# Reshaping a nanobody interface against adenosylmethionine decarboxylase

The target is adenosylmethionine decarboxylase from unclassified Candidatus Gracilibacteria, or possibly one domain of it: MKGTHIISDLKEINFKNLKLDEKALKDFLSEIISKNGLTELGNYYHTFGKNNEITAVVALAESHISIHTWPEFSYVSLDIFVCNLKNDNSQKAKNIFYEILKFFGCKKYDYKELKRII

The starting binder is a 125-residue nanobody: QVQLVETGGGLVQAGGSLRLSCAASGRTSSTFAMAWFRQAPGTEREFVALIFGNGVADYADSVKGRFVISRDNDKNMAYLQMNSLKSEDTAIYYCGALLLESSVGSDLYSGYDYWGQGTQVTVSS

Computed backbone of the complex, before any changes:
Amino acid sequence: MKGTHIISDLKEINFKNLKLDEKALKDFLSEIISKNGLTELGNYYHTFGKNNEITAVVALAESHISIHTWPEFSYVSLDIFVCNLKNDNSQKAKNIFYEILKFFGCKKYDYKELKRII
Amino acid sequence: QVQLVETGGGLVQAGGSLRLSCAASGRTSSTFAMAWFRQAPGTEREFVALIFGNGVADYADSVKGRFVISRDNDKNMAYLQMNSLKSEDTAIYYCGALLLESSVGSDLYSGYDYWGQGTQVTVSS
Repeated sequence: MKGTHIISDLKEINFKNLKLDEKALKDFLSEIISKNGLTELGNYYHTFGKNNEITAVVALAESHISIHTWPEFSYVSLDIFVCNLKNDNSQKAKNIFYEILKFFGCKKYDYKELKRII
Repeated sequence: QVQLVETGGGLVQAGGSLRLSCAASGRTSSTFAMAWFRQAPGTEREFVALIFGNGVADYADSVKGRFVISRDNDKNMAYLQMNSLKSEDTAIYYCGALLLESSVGSDLYSGYDYWGQGTQVTVSS
């Protein structure tokens, strides 16, 4: 089994402009997962008190997406993993990455793509 | 390596339209963001518009609703349709390309890997 794993550090995020909460993030992720033809199985979202840091993990039939926000550092950590069991989902993972860049208004990021073999 | 060549600049009256083209040579793919920047005399180069390989686009506030960026991945082309042109749109327009899968320091709004030589757009009143 092959998979595509995108790991990215999103930098210089203007969280005040985003007015981000769990519902906004959940609605966005659900929309882009469906738009890109992936199947969401479940999710978990948690908001940490003082700084409104959000931890998000979304289980996909094809694997997962995780997002962790750090408003104090204007930073988001992002993981997108898709498996290529039936079809090559690599482009879907990249399209989701591009939508996330736009959602956060990301000015700067680091990017790494790993191939997974089982 | 990627080489970018802009065309379509020229003189146009205020309220008019122009379409800029950016031809890419060498290897380009949907993994590149394509963008337009502009620079007027005595100013810094400023972001105008960008487009991802899947067609998702973003615009500077000063051009929203007037400019439309597009691309044709099969022809290695990016385009900027400029409508309702104003004198403040007068500038040299540059095409840029950024490899989105770079592991270091990518900046969607300034730090592009490849640049064209630019094409002059002059808007007369």

The site combines a target helix, carrying K94, N95, Y98, L101 and K102, with a loop and strand running from K107 to E113. The binder's CDR2 loop lies against the helix, while CDR3 touches the helix and follows the strand. Residues are numbered sequentially along each chain, with no antibody numbering scheme.

All structures and binding effects here are computed predictions, and experiments might show otherwise. Each trial alters the parent sequence, meaning the best design so far, and is compared with it.

## CDR2 and CDR3 across the helix and strand

Trial 1, A57->I/L100->F/V104->I, ranks lower than the starting design. In the parent sequence, binder A57 hydrogen-bonds through its backbone to target K102, binder L100 rests against target Y98, and binder V104 grazes target D110. All three replacements are larger, so crowding is possible, but the variant cannot be placed reliably enough to tell.

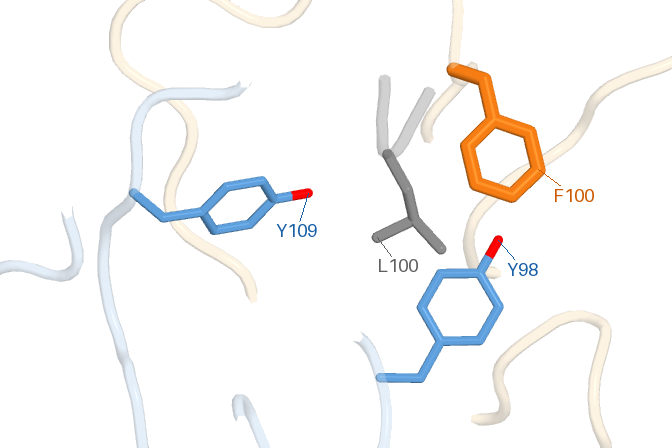
Binder L100->F overlaid on the parent pose, with the old side chain gray, the new one orange, and target Y98 and Y109 blue. Here and below, any dashes link polar atoms that lie close in one sampled model; the text counts only contacts that most of the models share.

Trial 2, F52->Q/V104->G/D107->Y, gives a predicted loss. Binder F52 had covered target Y98 and L101, and binder D107 had leaned on target K108. Giving up an aromatic ring on a hydrophobic patch, or an acid beside a lysine, could be costly, although the new binding geometry is uncertain.

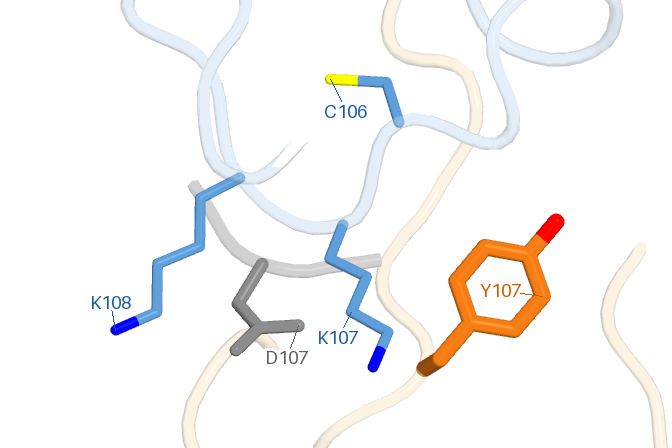
Binder D107->Y overlaid on the parent pose, near target C106, K107 and K108.

Trial 3, S102->N/V104->G/S106->Q, ranks higher and becomes the parent sequence. Within CDR3, N102 only brushes target Y111, as serine did, and Q106 preserves the backbone pairing and packing with target Y109. The new feature is a backbone hydrogen bond between binder G104 and target Y111. Glycine's flexibility may let the loop align with the strand, though its effect is not isolated.

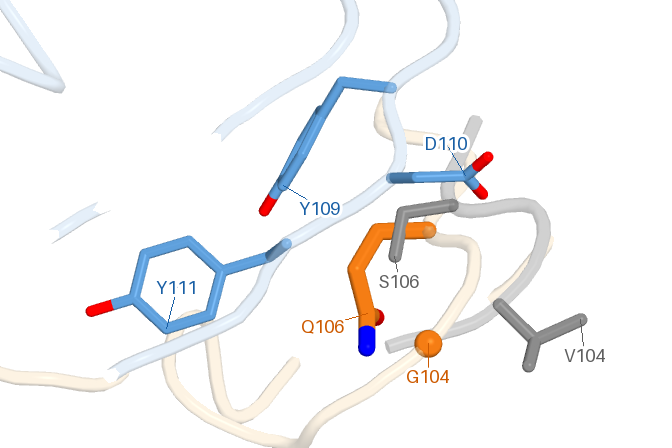
Binder S106->Q/V104->G beside target Y109, D110 and Y111.

## Around target Y98 and Y111

Trial 4, F52->N/S103->Y, brings a large predicted loss. It removes the binder ring lying on target Y98 and L101 and puts a bulky one where serine skimmed target Y111. No dependable pose emerges. Both trials that put a polar amide at position 52 lose ground, which suggests that hydrophobic cover matters there, though neither tests it alone.

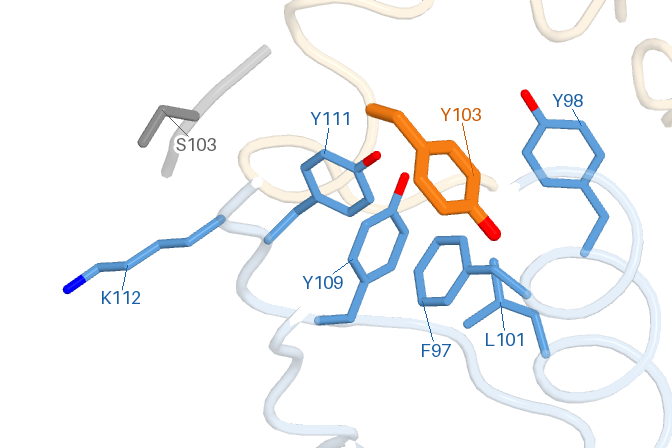
Binder S103->Y overlaid on the parent pose, with target residues including Y98, Y109 and Y111.

With V56->R/A57->Y, trial 5 ranks far lower. Binder V56 had nestled against target E99 and K102, and the backbone of binder A57 had bonded to that same lysine. Arginine might suit the glutamate but repel the lysine, and two large side chains may not fit. Without a trustworthy pose, these remain guesses.

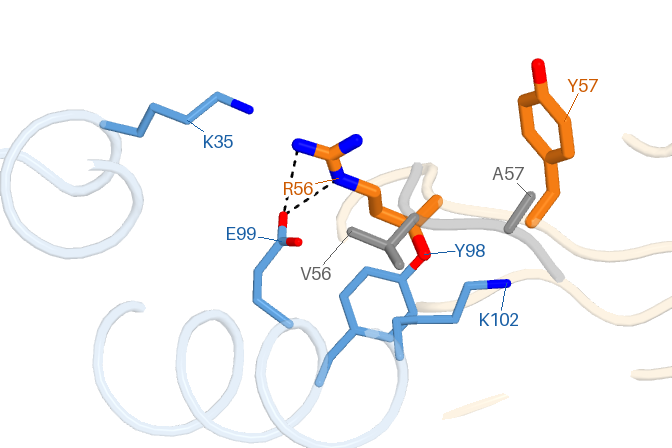
Binder V56->R/A57->Y with target K35, Y98, E99 and K102.

Trial 6, G53->E/S103->G, yields a predicted gain and is carried forward. Where glycine hardly reached target Y98, binder E53 now packs against it and hydrogen-bonds to both it and target Q91, polar partners that suit a carboxylate. Binder G103 turns a glancing contact with target Y111 into backbone pairing. Either substitution could drive the gain.

Elsewhere, binder F32 and L100 gain packing against target tyrosines. Binder E101 loses its salt bridge to target K94 and its packing on target Y111, but escapes the like charge of target E113.

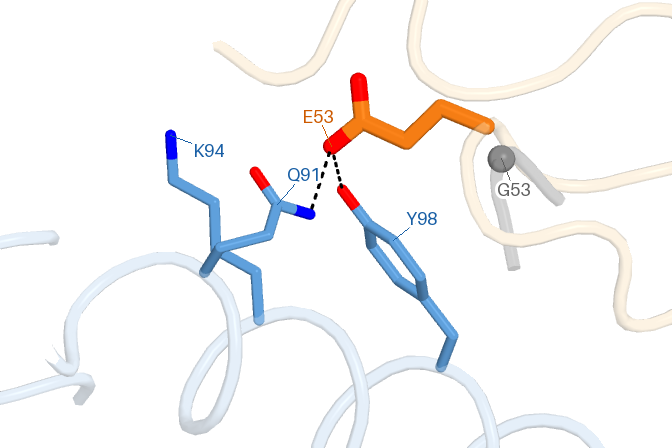
Binder G53->E with target Q91, K94 and Y98.

A large predicted loss follows E53->Y/L108->W in trial 7. Tyrosine replaces the carboxylate that bonded to target Q91 and Y98. Binder L108 had fitted against target L101 and Y109 while pairing with the backbone of target K107, and tryptophan may be too big for that space. The variant's placement is unresolved, so the cause stays open.

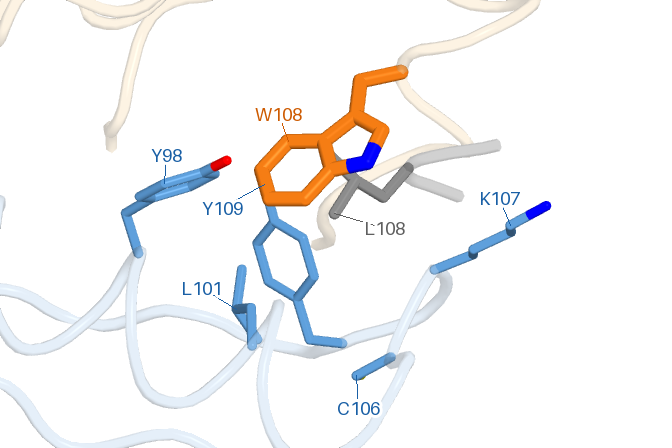
Binder L108->W among target Y98, L101, K107 and Y109.

Trial 8, F32->Y/L98->P/G103->S, ranks far lower. In the parent sequence, F32 of CDR1 contacts target Y98 and Y109, binder L98 lightly touches target Y109, and binder G103 pairs with target Y111. Proline could distort the base of CDR3, serine restricts a flexible position, and tyrosine adds a hydroxyl to accommodate. There is no reliable structure to distinguish these possibilities.

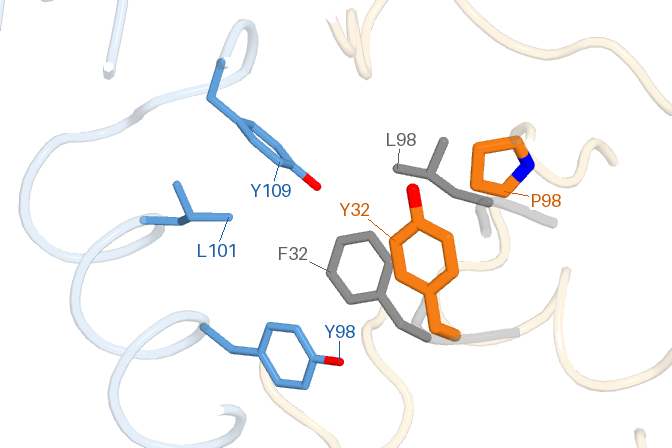
Binder F32->Y/L98->P near target Y98, L101 and Y109.

In trial 9, E101->R produces a predicted gain and joins the parent sequence. Both side chains merely graze target Y111. Nearby, binder L100 gains contact with target K94, and the backbone of binder G105 bonds to target D110. The charge reversal may help the loop settle, but arginine's own contacts do not explain the result.

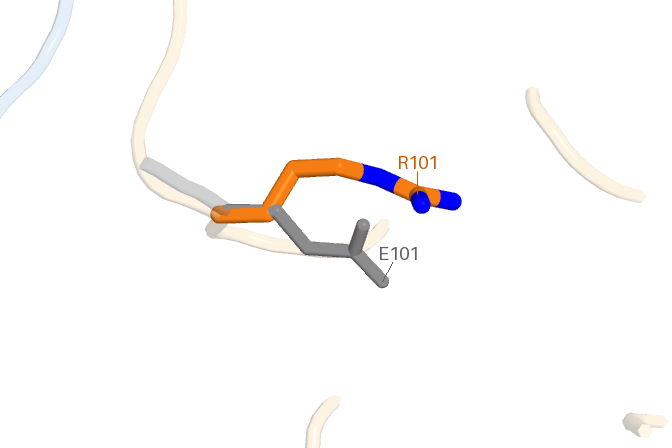
Binder E101->R, with no target residue close enough to be drawn.

## Along target K107 to D110

Trial 10 makes the single substitution D107->W and ranks far lower. The binder's aspartate had rested against target K108, and the tryptophan variant has no credible pose. A small, negatively charged residue plausibly suits this lysine better than a broad aromatic ring, although the trial cannot separate size, charge and effects on loop shape.

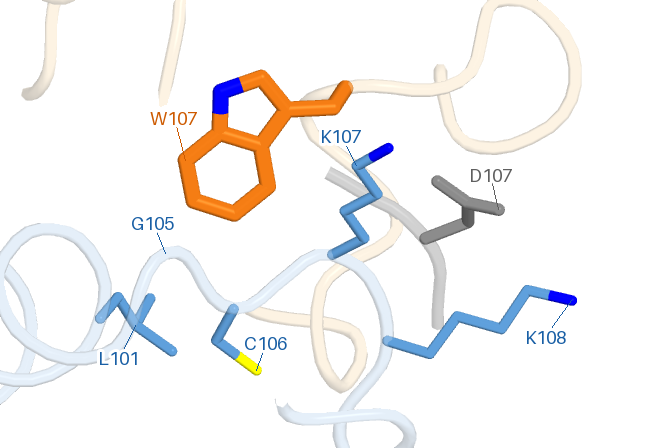
Binder D107->W overlaid on the parent pose, with target residues including C106, K107 and K108.

Q106->E, in trial 11, gives a predicted loss. Glutamate keeps glutamine's backbone pairing and packing with target Y109, so the contacts offer no explanation. Because the two side chains are similar in size, the added charge is a reasonable suspect, perhaps through its proximity to target D110.

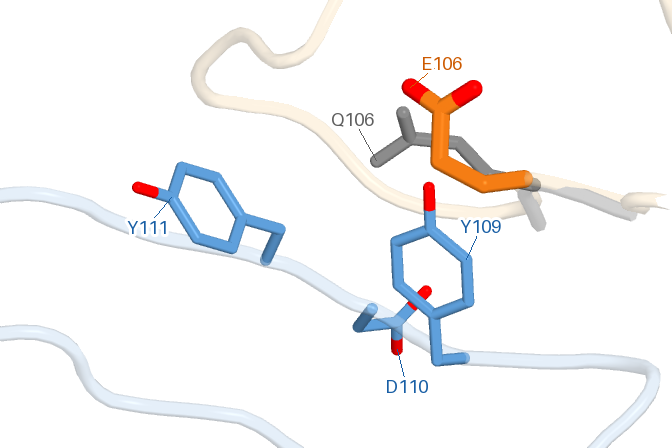
Binder Q106->E beside target Y109, D110 and Y111.

Trial 12, Y109->E/S110->T, ranks higher, and both substitutions are kept. Binder position 109 still lies against target K107, now with a complementary charge, while position 110 makes no lasting contact before or after. That lysine also gains a salt bridge from binder D58 and packing from binder L108, as binder F32 leaves target Y109. More acidic surroundings for the lysine may account for the gain.

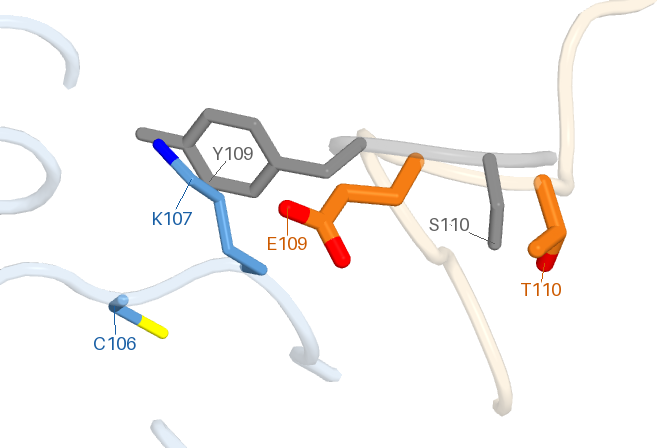
Binder Y109->E/S110->T near target C106 and K107.

Trial 13 combines S30->G/A33->V/G105->T for a predicted gain, giving a new parent sequence. Neither CDR1 position steadily touches the target, before or after. Binder G105 had offered a backbone hydrogen bond to target D110; threonine, with its hydroxyl and methyl groups, both bonds to that aspartate and packs against target K108.

Other contacts shift too. Binder F47 and L50 meet target K107 and binder N54 bonds to target N95, while binder F32 and L100 lose packing. T105 offers the most direct explanation, but CDR1 could contribute indirectly.

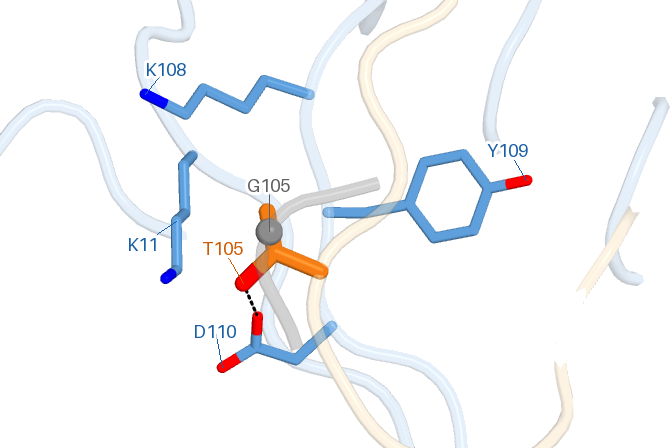
Binder G105->T with target K11, K108, Y109 and D110.

## Packing near target L101 and Y109

Trial 14, L50->I/F52->Y, ranks lower. Binder L50 had reached target K107, whereas isoleucine, which branches closer to the backbone, has no stable target contact. Binder Y52 still covers target Y98 and L101, but brings a hydroxyl to a largely hydrophobic patch. Either of these conservative changes could be responsible.

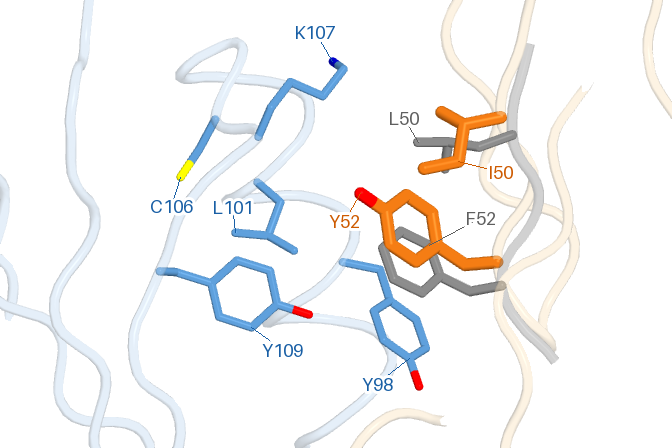
Binder L50->I/F52->Y with target Y98, L101, K107 and Y109.

For Q106->G in trial 15, the result is a predicted loss. Backbone pairing with target Y109 survives, but side-chain packing on it disappears. Binder F47, L50 and N54 also lose their recently gained interactions, while binder F32 and L100 recover some packing. Unlike positions 103 and 104, position 106 appears to benefit from a side chain lying against the tyrosine.

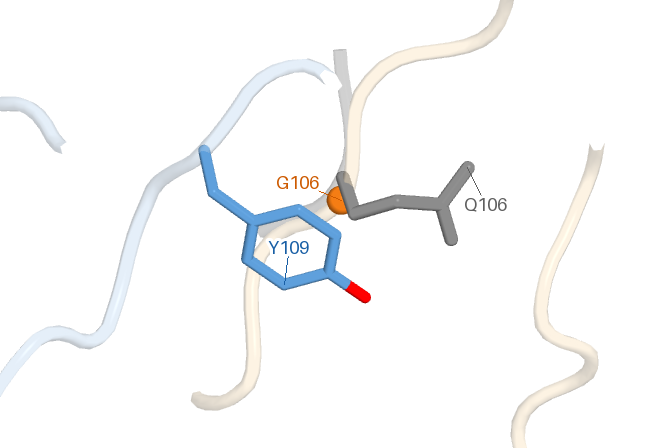
Binder Q106->G beside target Y109.

## The helix at target Q91 and N95

Trial 16, N54->A, ranks higher and is adopted. Asparagine had hydrogen-bonded to target N95 and touched target N95 and Y98; alanine sits against target Q91 instead. Binder E53 gains packing on target Q91 and binder V56 on target N95, although binder F52 loses contact with target L101. A smaller residue may let CDR2 seat better on the helix, outweighing the lost hydrogen bond.

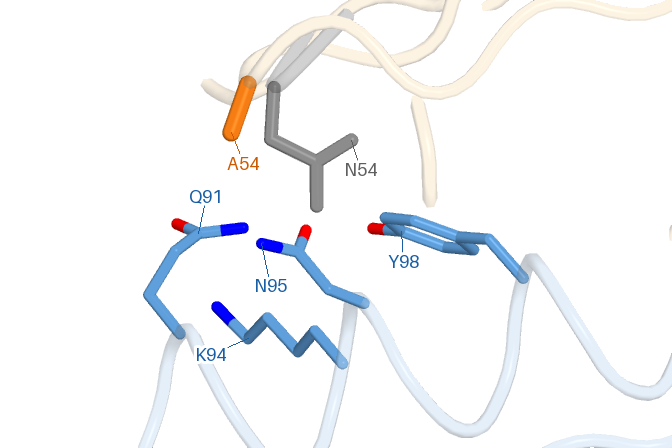
Binder N54->A with target Q91, K94, N95 and Y98.

Trial 17, A54->N/E109->Y, shows a large predicted loss. Binder N54 regains its bond to target N95, but the packing that binder E53 and V56 had just acquired is gone. Binder Y109 presses on target K107, which glutamate was by now only brushing, and binder F47 loses that lysine. The size of the loss suggests that the acid at 109 matters alongside the small residue at 54, perhaps through longer-range attraction.

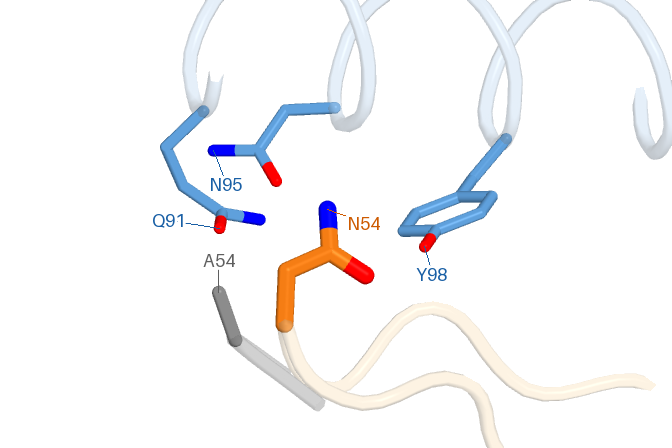
Binder A54->N with target Q91, N95 and Y98.

## The interface as a whole

The best design comes from trial 16 and ranks far higher than the start: QVQLVETGGGLVQAGGSLRLSCAASGRTSGTFVMAWFRQAPGTEREFVALIFEAGVADYADSVKGRFVISRDNDKNMAYLQMNSLKSEDTAIYYCGALLLRNGGTQDLETGYDYWGQGTQVTVSS

It carries S30->G/A33->V/G53->E/N54->A/E101->R/S102->N/S103->G/V104->G/G105->T/S106->Q/Y109->E/S110->T, and its interface is predicted with confidence.

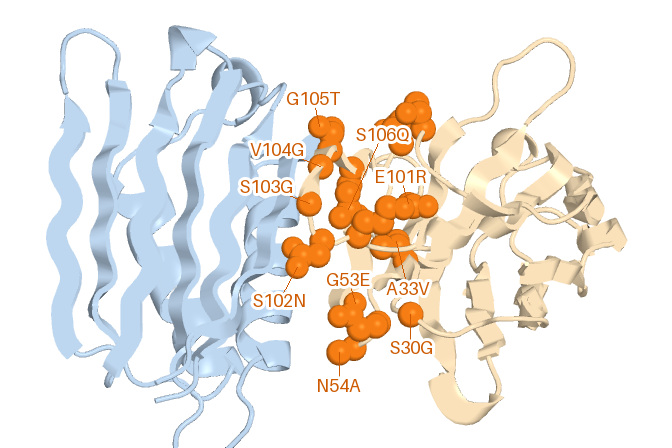
The final complex, with the target pale blue, the binder pale orange, and side chains that differ from the start as orange spheres.

Along the strand, the predictions favor a CDR3 that pairs backbone to backbone: binder G103 and G104 with target Y111, binder Q106 with target Y109, and binder L108 with target K107. The preferred pattern is flexible glycines followed by threonine at 105, a neutral side chain that can pack at 106, and aspartate at 107. Around target K107, it combines hydrophobic binder F47, L50 and L108 with acidic binder D58 and E109.

On the helix, the predictions favor binder F52 and L100 against target Y98, a hydrogen-bonding glutamate at 53, and compact residues at 54, 56 and 57.

They argue against tryptophan at binder position 107, glutamate or glycine at 106, and asparagine at 54. Less certainly, because these substitutions come in combinations, they also discourage more polar residues at 52, proline at 98, and aromatic bulk at 53, 57, 100, 103 or 108.